Editing a minibinder against bacterial dihydrofolate reductase

Our target is a bacterial dihydrofolate reductase: MNLIVCVSRNWGIGKNNELLFHIPDDLKQFKALTTGKVVVMGHNTLKSLPGGKPLPNRTNIVLSRNPNLKIEGATVCNSVQDVLIEVSDRLQSDVFIIGGEAIYKMFLPYCRRALITRVDAAPEADVFFPDLLEQPQWKIRQESNFMECEGLSYQYVEYVNES

We start from this minibinder: NDEELENRREARRALDILDLYVPPDGDVELMRELAKYYRRKMSKRAYKKFAEMFKKHFSGQFSEEEFEEIFQ

Structure prediction before any mutation:
């Protein structure tokens, strides 16, 4: 399984249920990586999408502790283990964890790659991605050149879990 | 002016996000629901700009009749 995330310099991912950054080329890359594949998210992440609508052309899995939750266009799972069973017949490289903070933390032990957009800015954040520098099994495999979007410098970084 | 620039930026951000939702065949019903969502979120001026930019950006993916249905 893969983690995919856009982070600030200090691993921030959001503030007040909003993303910290708007980078059009990062949105295009996210679409290209996930189209035709599986995305796993928390209910709060789904609600932050326009109109609370699941992403089309992808298998949407929503993790929620509410056993009565039903979402048109998504599969609702009630535990990490339910998600692992649900995706057990899929290529694990086709499964993407897309947030939020609690979901990234829950699935970190099960993921082999982290596809990170690292932005060289540190706006205020209230939710964070786990600091992979504190995770000795996670190693940088590849880094892109730096790019610029409206005065923001950013790069793509691939981490691999060598555990 | 500053308001016009901000309305255009807001419309652009919405279009960038909507591109995640446009399948190859286009889903007119889904686009109508998302247009209604943005109508509630935006000022009337920003929404007008958004609708204009939407039609230009997705011109190869929806017919004129479909654009009219989306923005009813």
């Amino acid at each position: 399984m893969n983690l995919i995330v856009c982070v600030s310099r200090n691993w921030g991912i959001g503030k007040n249920n909003e993303l910290l950054f708007h980078i059009p080329d990062d949105l295009k890359q996210f679409k290209a990586l996930t189209t035709g594949k599986v995305v796993v998210m928390g209910h709060n992440t789904l609600k932050s999408l326009p109109g609370g609508k699941p992403l089309p052309n992808r298998t949407n899995i929503v993790l929620s502790r509410n056993p009565n939750l039903k979402i048109e266009g998504a599969t609702v799972c009630n535990s990490v283990q339910d998600v692992l069973i649900e995706v057990s017949d899929r290529l694990q490289s086709d499964v993407f964890i897309i947030g939020g903070e609690a979901i990234y933390k829950m699935f970190l032990p099960y993921c082999r790659r982290a596809l990170i957009t690292r932005v060289d800015a540190a706006p205020e954040a209230d939710v964070f991605f786990p600091d992979l520098l504190e995770q000795p099994q996670w190693k940088i495999r590849q880094e892109s050149n730096f790019m610029e979007c409206e005065g923001l410098s950013y790069q793509y970084v691939e981490y691999v879990n060598e555990s | 002016n500053d308001e016009e620039l901000e309305n255009r930026r807001e419309a652009r951000r919405a279009l960038d996000i909507l591109d995640l939702y446009v399948p190859p065949d286009g889903d007119v019903e889904l686009m109508r629901e998302l247009a209604k969502y943005y109508r509630r979120k935006m000022s009337k001026r920003a929404y007008k700009k958004f609708a204009e930019m939407f039609k230009k950006h997705f011109s190869g993916q929806f017919s004129e009749e479909e654009f009219e249905e989306i923005f009813q």

Every structure and binding outcome here is a computed prediction, not a measurement.

1. We begin with Y21F, L30F and L34Y. Y21, on the binder's first helix, lies against target P50, K53, L55 and P56 and hydrogen-bonds to the K53 backbone. On the second helix, L30 touches K53, and L34 touches P50 and K53. This mutant is predicted to be a far worse binder. The model cannot place it reliably; the lost hydroxyl or crowding by two new rings could be responsible.

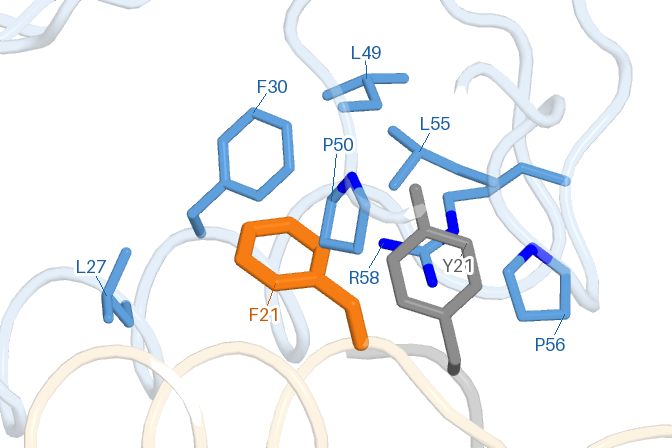
Y21F near target P50, L55 and P56, with the old side chain gray, the new one orange and target residues blue. The close-ups each come from a single predicted structure, whose polar contacts are dashed; some don't hold up in repeat predictions, and the text doesn't count them.

2. M42L edits a binder loop residue with no steady target contact. Once it is introduced, the modeled interaction stays about the same. Leucine also stays clear of the target, and we keep the parent sequence.

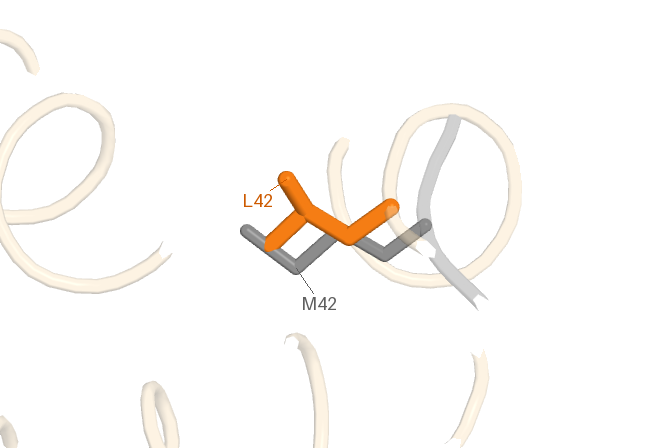
M42L, with no target residue close enough to draw.

3. V22M replaces a loop valine that only grazes target K31. The model reports essentially unaltered binding. M22 makes a backbone hydrogen bond to K31 while binder L30 leaves target K53, perhaps an even trade. We keep valine.

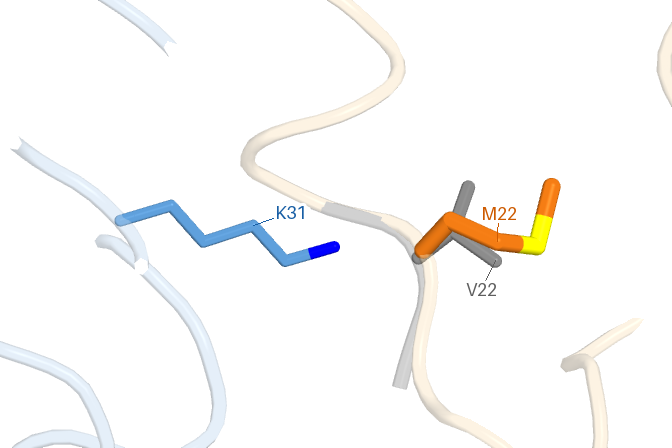
V22M beside target K31.

4. E3Q and L5A sit early in the first helix, where neither original residue steadily touches the target. Modeling suggests that the binder gains affinity. The new residues make no steady contact either, so the contacts do not explain the gain. This mutant becomes the parent sequence.

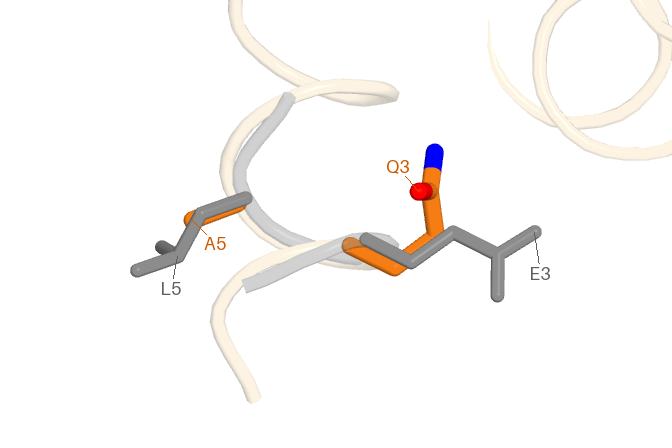
E3Q and L5A, with no target residue close enough to draw.

5. Next come R13I, Y21T and L30V. R13 rests on target H22, Y21 spans the target's P50–P56 loop, and L30 touches K53. The predicted verdict is a severely impaired binder, with no dependable bound structure. Threonine is probably too short to replace the tyrosine ring, though the edits are not separated. We discard them.

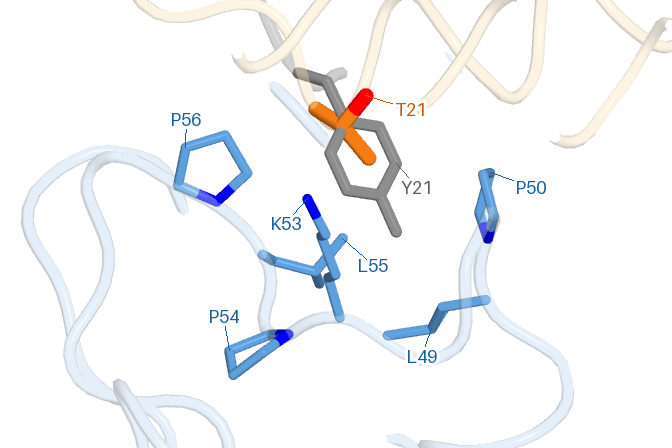
Y21T among target L49, P50 and K53 through P56.

6. L34V shortens the leucine lying against target P50 and K53. For this mutant, the modeled interface binds worse. Valine keeps P50 but loses K53, suggesting that leucine's extra reach matters. Leucine stays.

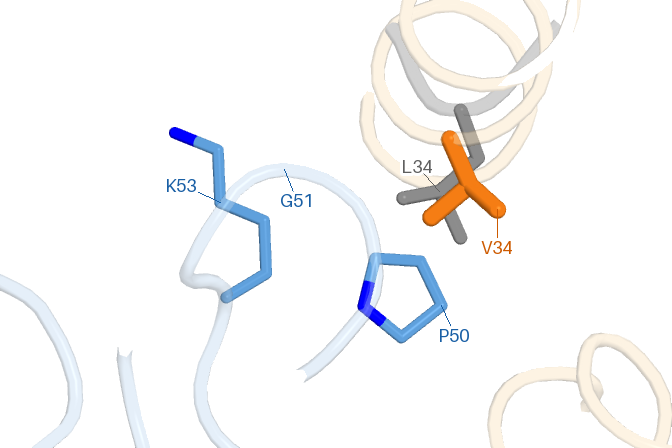
L34V beside target P50, G51 and K53.

7. Now we take R13I alone, replacing the arginine on target H22. It is predicted to be a roughly neutral change. Isoleucine still rests on H22, and binder R9 gains a salt bridge to target E150. Position 13 apparently needs no positive charge, which points to the other edits in mutant 5. The parent sequence stands.

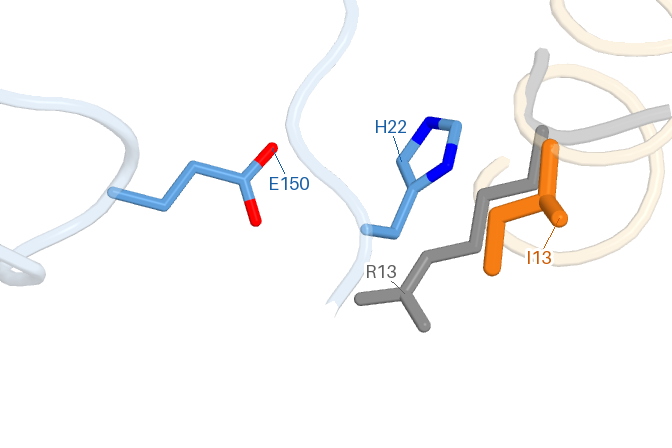
R13I with target H22 and E150.

8. Consider D16I, L20I and P23I. D16 hydrogen-bonds to target H22 and touches H22 and P24. L20 nestles against target L27, K31 and L55, with a backbone hydrogen bond to R58, and loop residue P23 brushes N57. With these edits, the predicted interaction weakens. I16 adds L27 but loses its hydrogen bond, I20 trades K31 and L55 for F30, and I23 settles on P56 and N57. Binder D19 also loses its salt bridge to target K31. The new nonpolar contacts seemingly fail to repay the losses, and we keep none of these edits.

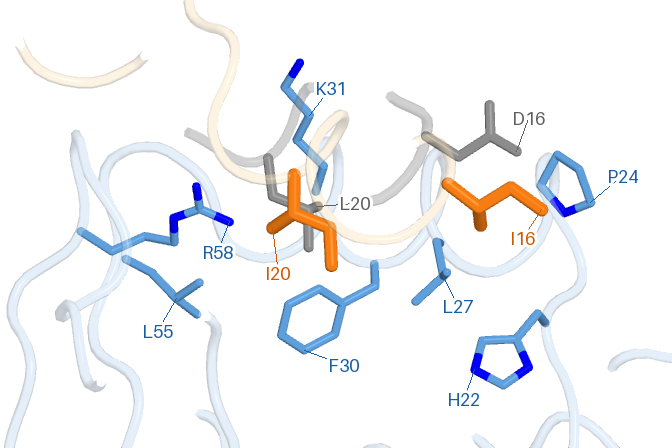
L20I and D16I with target H22, P24, L27, F30, K31, L55 and R58.

9. D16E, L30F and Y37W enlarge residues that touch, respectively, target H22 and P24, K53, and P50 and G51. The model returns greatly impaired binding. The new rings keep their partners, but E16 leaves H22 and lies on P24 and L27. Binder D19, L20 and E33 lose their links to target K31, L27 and K53, respectively. Added bulk may shift the binder, and the parent sequence stays.

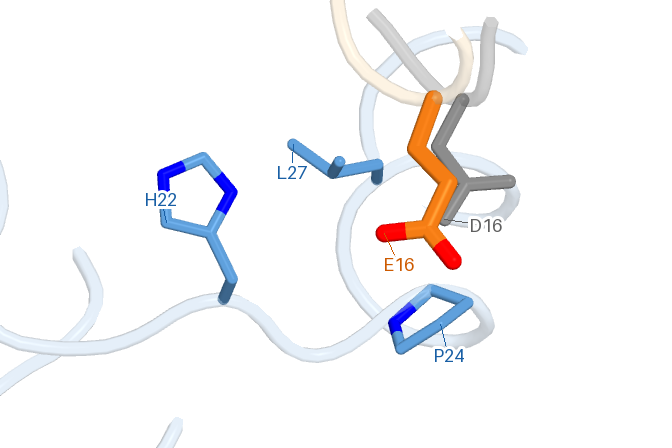
D16E with target H22, P24 and L27.

10. We turn to R13D, P24L and L30Q. R13 touches target H22, the binder's P24 skims N57, and L30 touches K53. Modeling suggests a large loss of affinity. D13 gains a hydrogen bond to H22 and L24 still skims N57, but Q30 leaves K53, only brushing P54 and P56. Binder D19 loses its salt bridge. Making position 30 polar is one possible cause, and we drop all three edits.

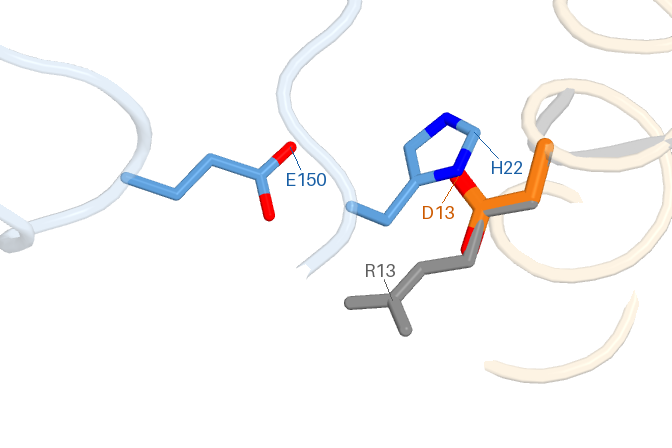
R13D with target H22 and E150.

11. This mutant combines R13I, at the contact with target H22, with P23T and P24D, replacing loop prolines that graze target N57. The predicted verdict is an improved binder. I13 keeps H22, T23 rests on P56 and N57, and D24 has no steady contact. Since R13I alone is about neutral, a better-seated loop may help, although neither loop edit is tested alone. All three enter the parent sequence.

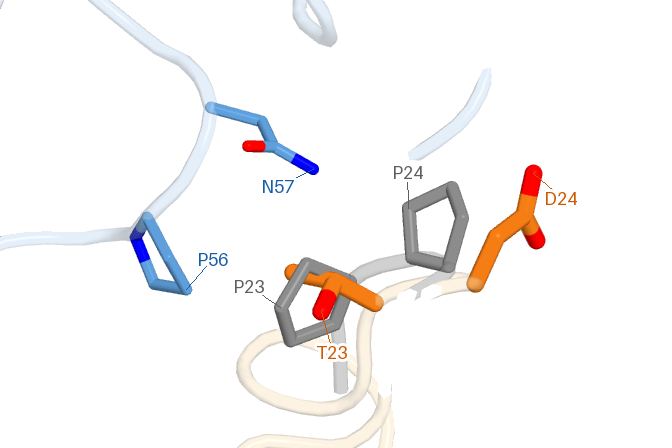
P23T and P24D near target P56 and N57.

12. Next are L20Y, L30Y and E33R. L20 sits against the target's nonpolar patch around L55, L30 touches K53, and E33 forms a salt bridge with that lysine. In the model, this mutant binds far worse and has no reliable placement. The tyrosines may crowd the interface, and arginine could repel K53. We discard it.

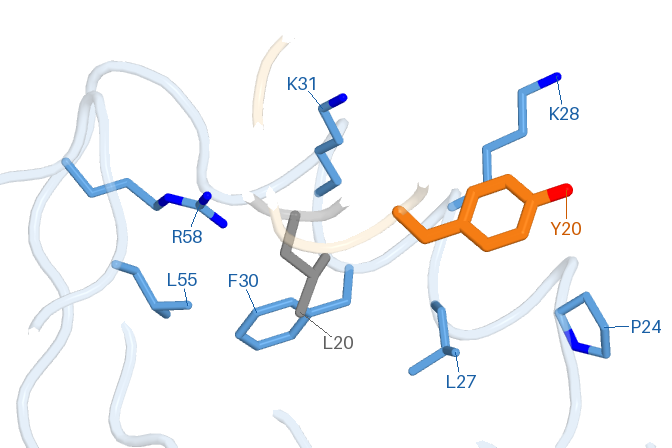
L20Y among target P24, L27, K28, F30, K31, L55 and R58.

13. D19P edits a first-helix residue that holds target K31 through a backbone hydrogen bond and a salt bridge. The prediction is a far worse binder. The backbone bond survives, but the salt bridge goes, binder D16 lets go of target H22, and T23 leaves N57, although L20 gains F30. Proline probably distorts the helix, disturbing its neighbors. Aspartate stays.

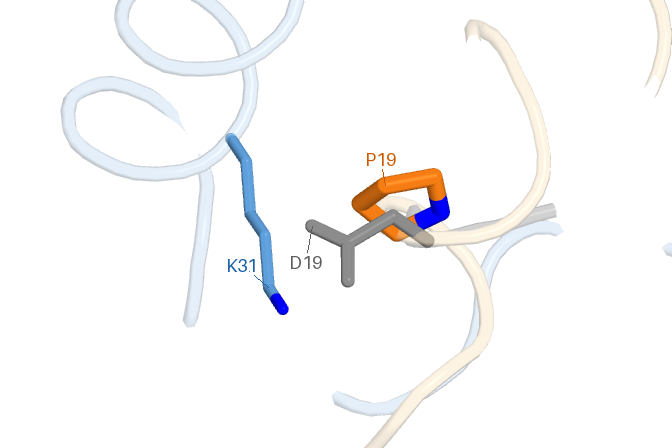
D19P beside target K31.

14. R12E and I17F replace an arginine that brushes target H22 and an isoleucine on target P50. With both introduced, the predicted interaction is little changed. E12 makes no steady contact, while F17 reaches target L19 and L27 as well as P50. A ring seems to fit here, but the pair brings no clear benefit, so we keep the parent sequence.

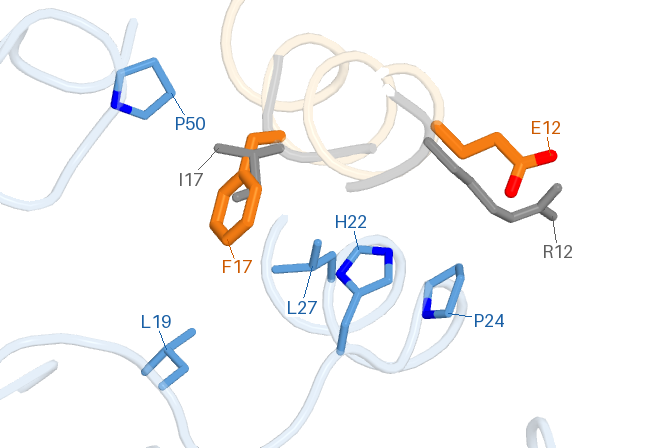
I17F and R12E with target L19, H22, P24, L27 and P50.

15. M31F edits a second-helix residue without steady target contact. The model reports improved binding. Phenylalanine makes no steady contact either, and binder D19 even loses its salt bridge to target K31. The contacts offer no explanation, though firmer packing within the binder is conceivable. We carry M31F forward.

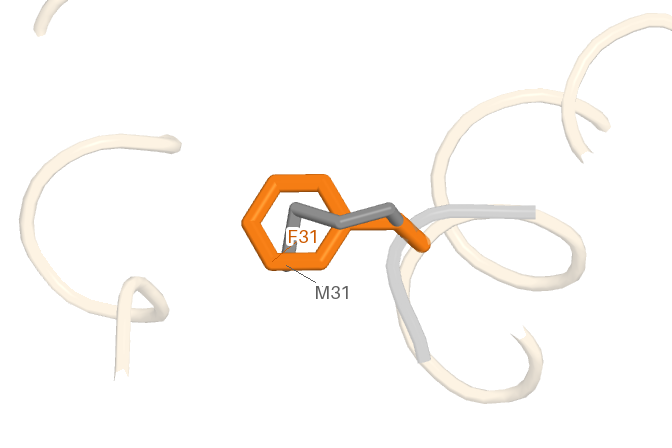
M31F, with no target residue close enough to draw.

16. Y38R replaces a second-helix tyrosine lying on target P50. Modeling suggests that the binder loses affinity. Arginine hardly reaches P50, and binder R9 loses its salt bridge to target E150. A flat aromatic face probably suits the proline ring better than a flexible, charged chain. We keep tyrosine.

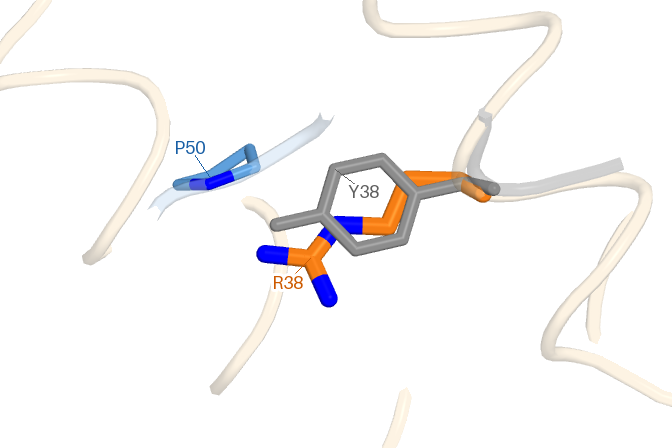
Y38R beside target P50.

17. I13Y puts a ring where isoleucine meets target H22. The predicted verdict is a roughly equivalent binder. Y13 keeps H22, and binder I17 gains target L27, while R9 loses its salt bridge and D16 lies less closely against H22. Position 13 seems permissive, and isoleucine stays.

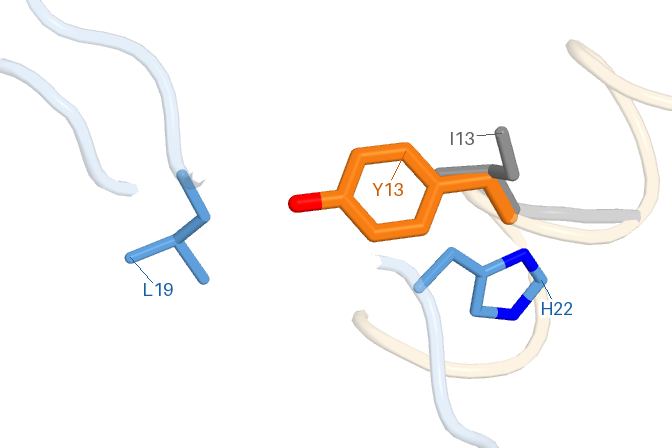
I13Y with target L19 and H22.

18. Now take R9I, I13L and Y38W. R9 pairs with target E150, I13 touches H22, and Y38 covers P50. This mutant's modeled interface binds far worse. I9 has no steady contact, while L13 and W38 keep their partners. Binder D19 regains its salt bridge, but D16 loosens against H22 and L30 leaves K53. Mutant 17 tolerates losing the E150 bridge, so that alone is an unlikely explanation. The parent sequence stands.

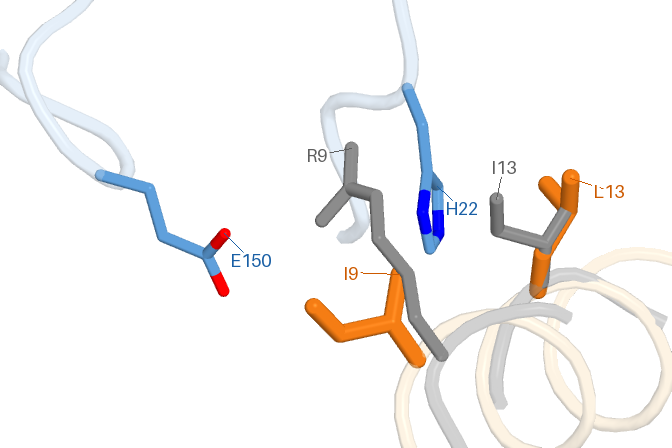
I13L and R9I with target H22 and E150.

19. Y21F, L34V and Y38G edit three residues touching target P50; Y21 and L34 also contact K53. The prediction is a far worse binder. F21 keeps its packing and adds target L49, but loses the hydrogen bond to K53. V34, G38 and even unedited Y37 lose steady contact, although binder L18 and L30 move onto P50. The second helix has probably lost much of its support, and we discard this mutant.

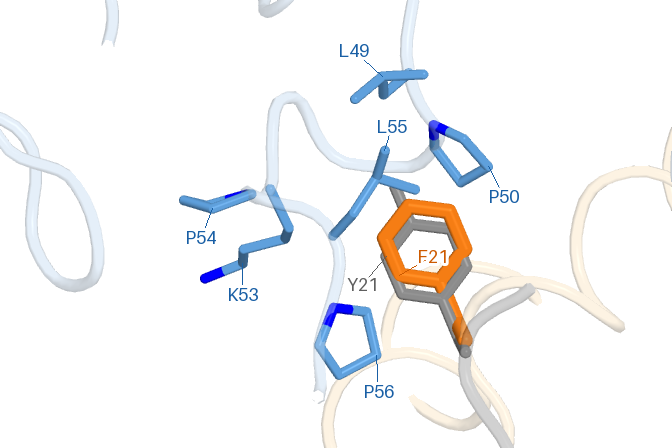
Y21F among target L49, P50 and K53 through P56.

The best design overall is mutant 15, carrying E3Q, L5A, R13I, P23T, P24D and M31F. It has a confidently modeled interface and is predicted to bind far better than the starting design: NDQEAENRREARIALDILDLYVTDDGDVELFRELAKYYRRKMSKRAYKKFAEMFKKHFSGQFSEEEFEEIFQ

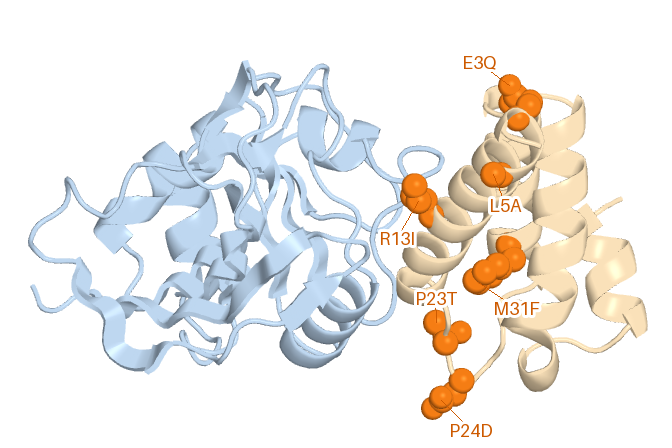
The final complex, with the target pale blue, the binder pale orange and side chains that differ from the start as orange spheres.

So what does this target want? The predictions favor nonpolar and aromatic cover for its P50–P56 loop, supplied by binder I17, Y21, L30, L34, Y37 and Y38. Y21 also hydrogen-bonds to the K53 backbone, and T23 rests on P56. Along the first helix, they favor leucine at 20 against target F30, K31 and L55, and a short hydrogen-bonding aspartate at 16 beside target H22. Position 13 accepts arginine, isoleucine or tyrosine, and the salt bridges to target K31 and E150 appear dispensable.

The clearest things to avoid are proline at 19, shortening L34 to valine, and arginine at 38. Every mutant altering 16, 20, 21 or 30 also scores worse, though always with other edits present. And the predictions favor looking beyond the contact surface, since two of the gains come from edits that make no steady contact with the target.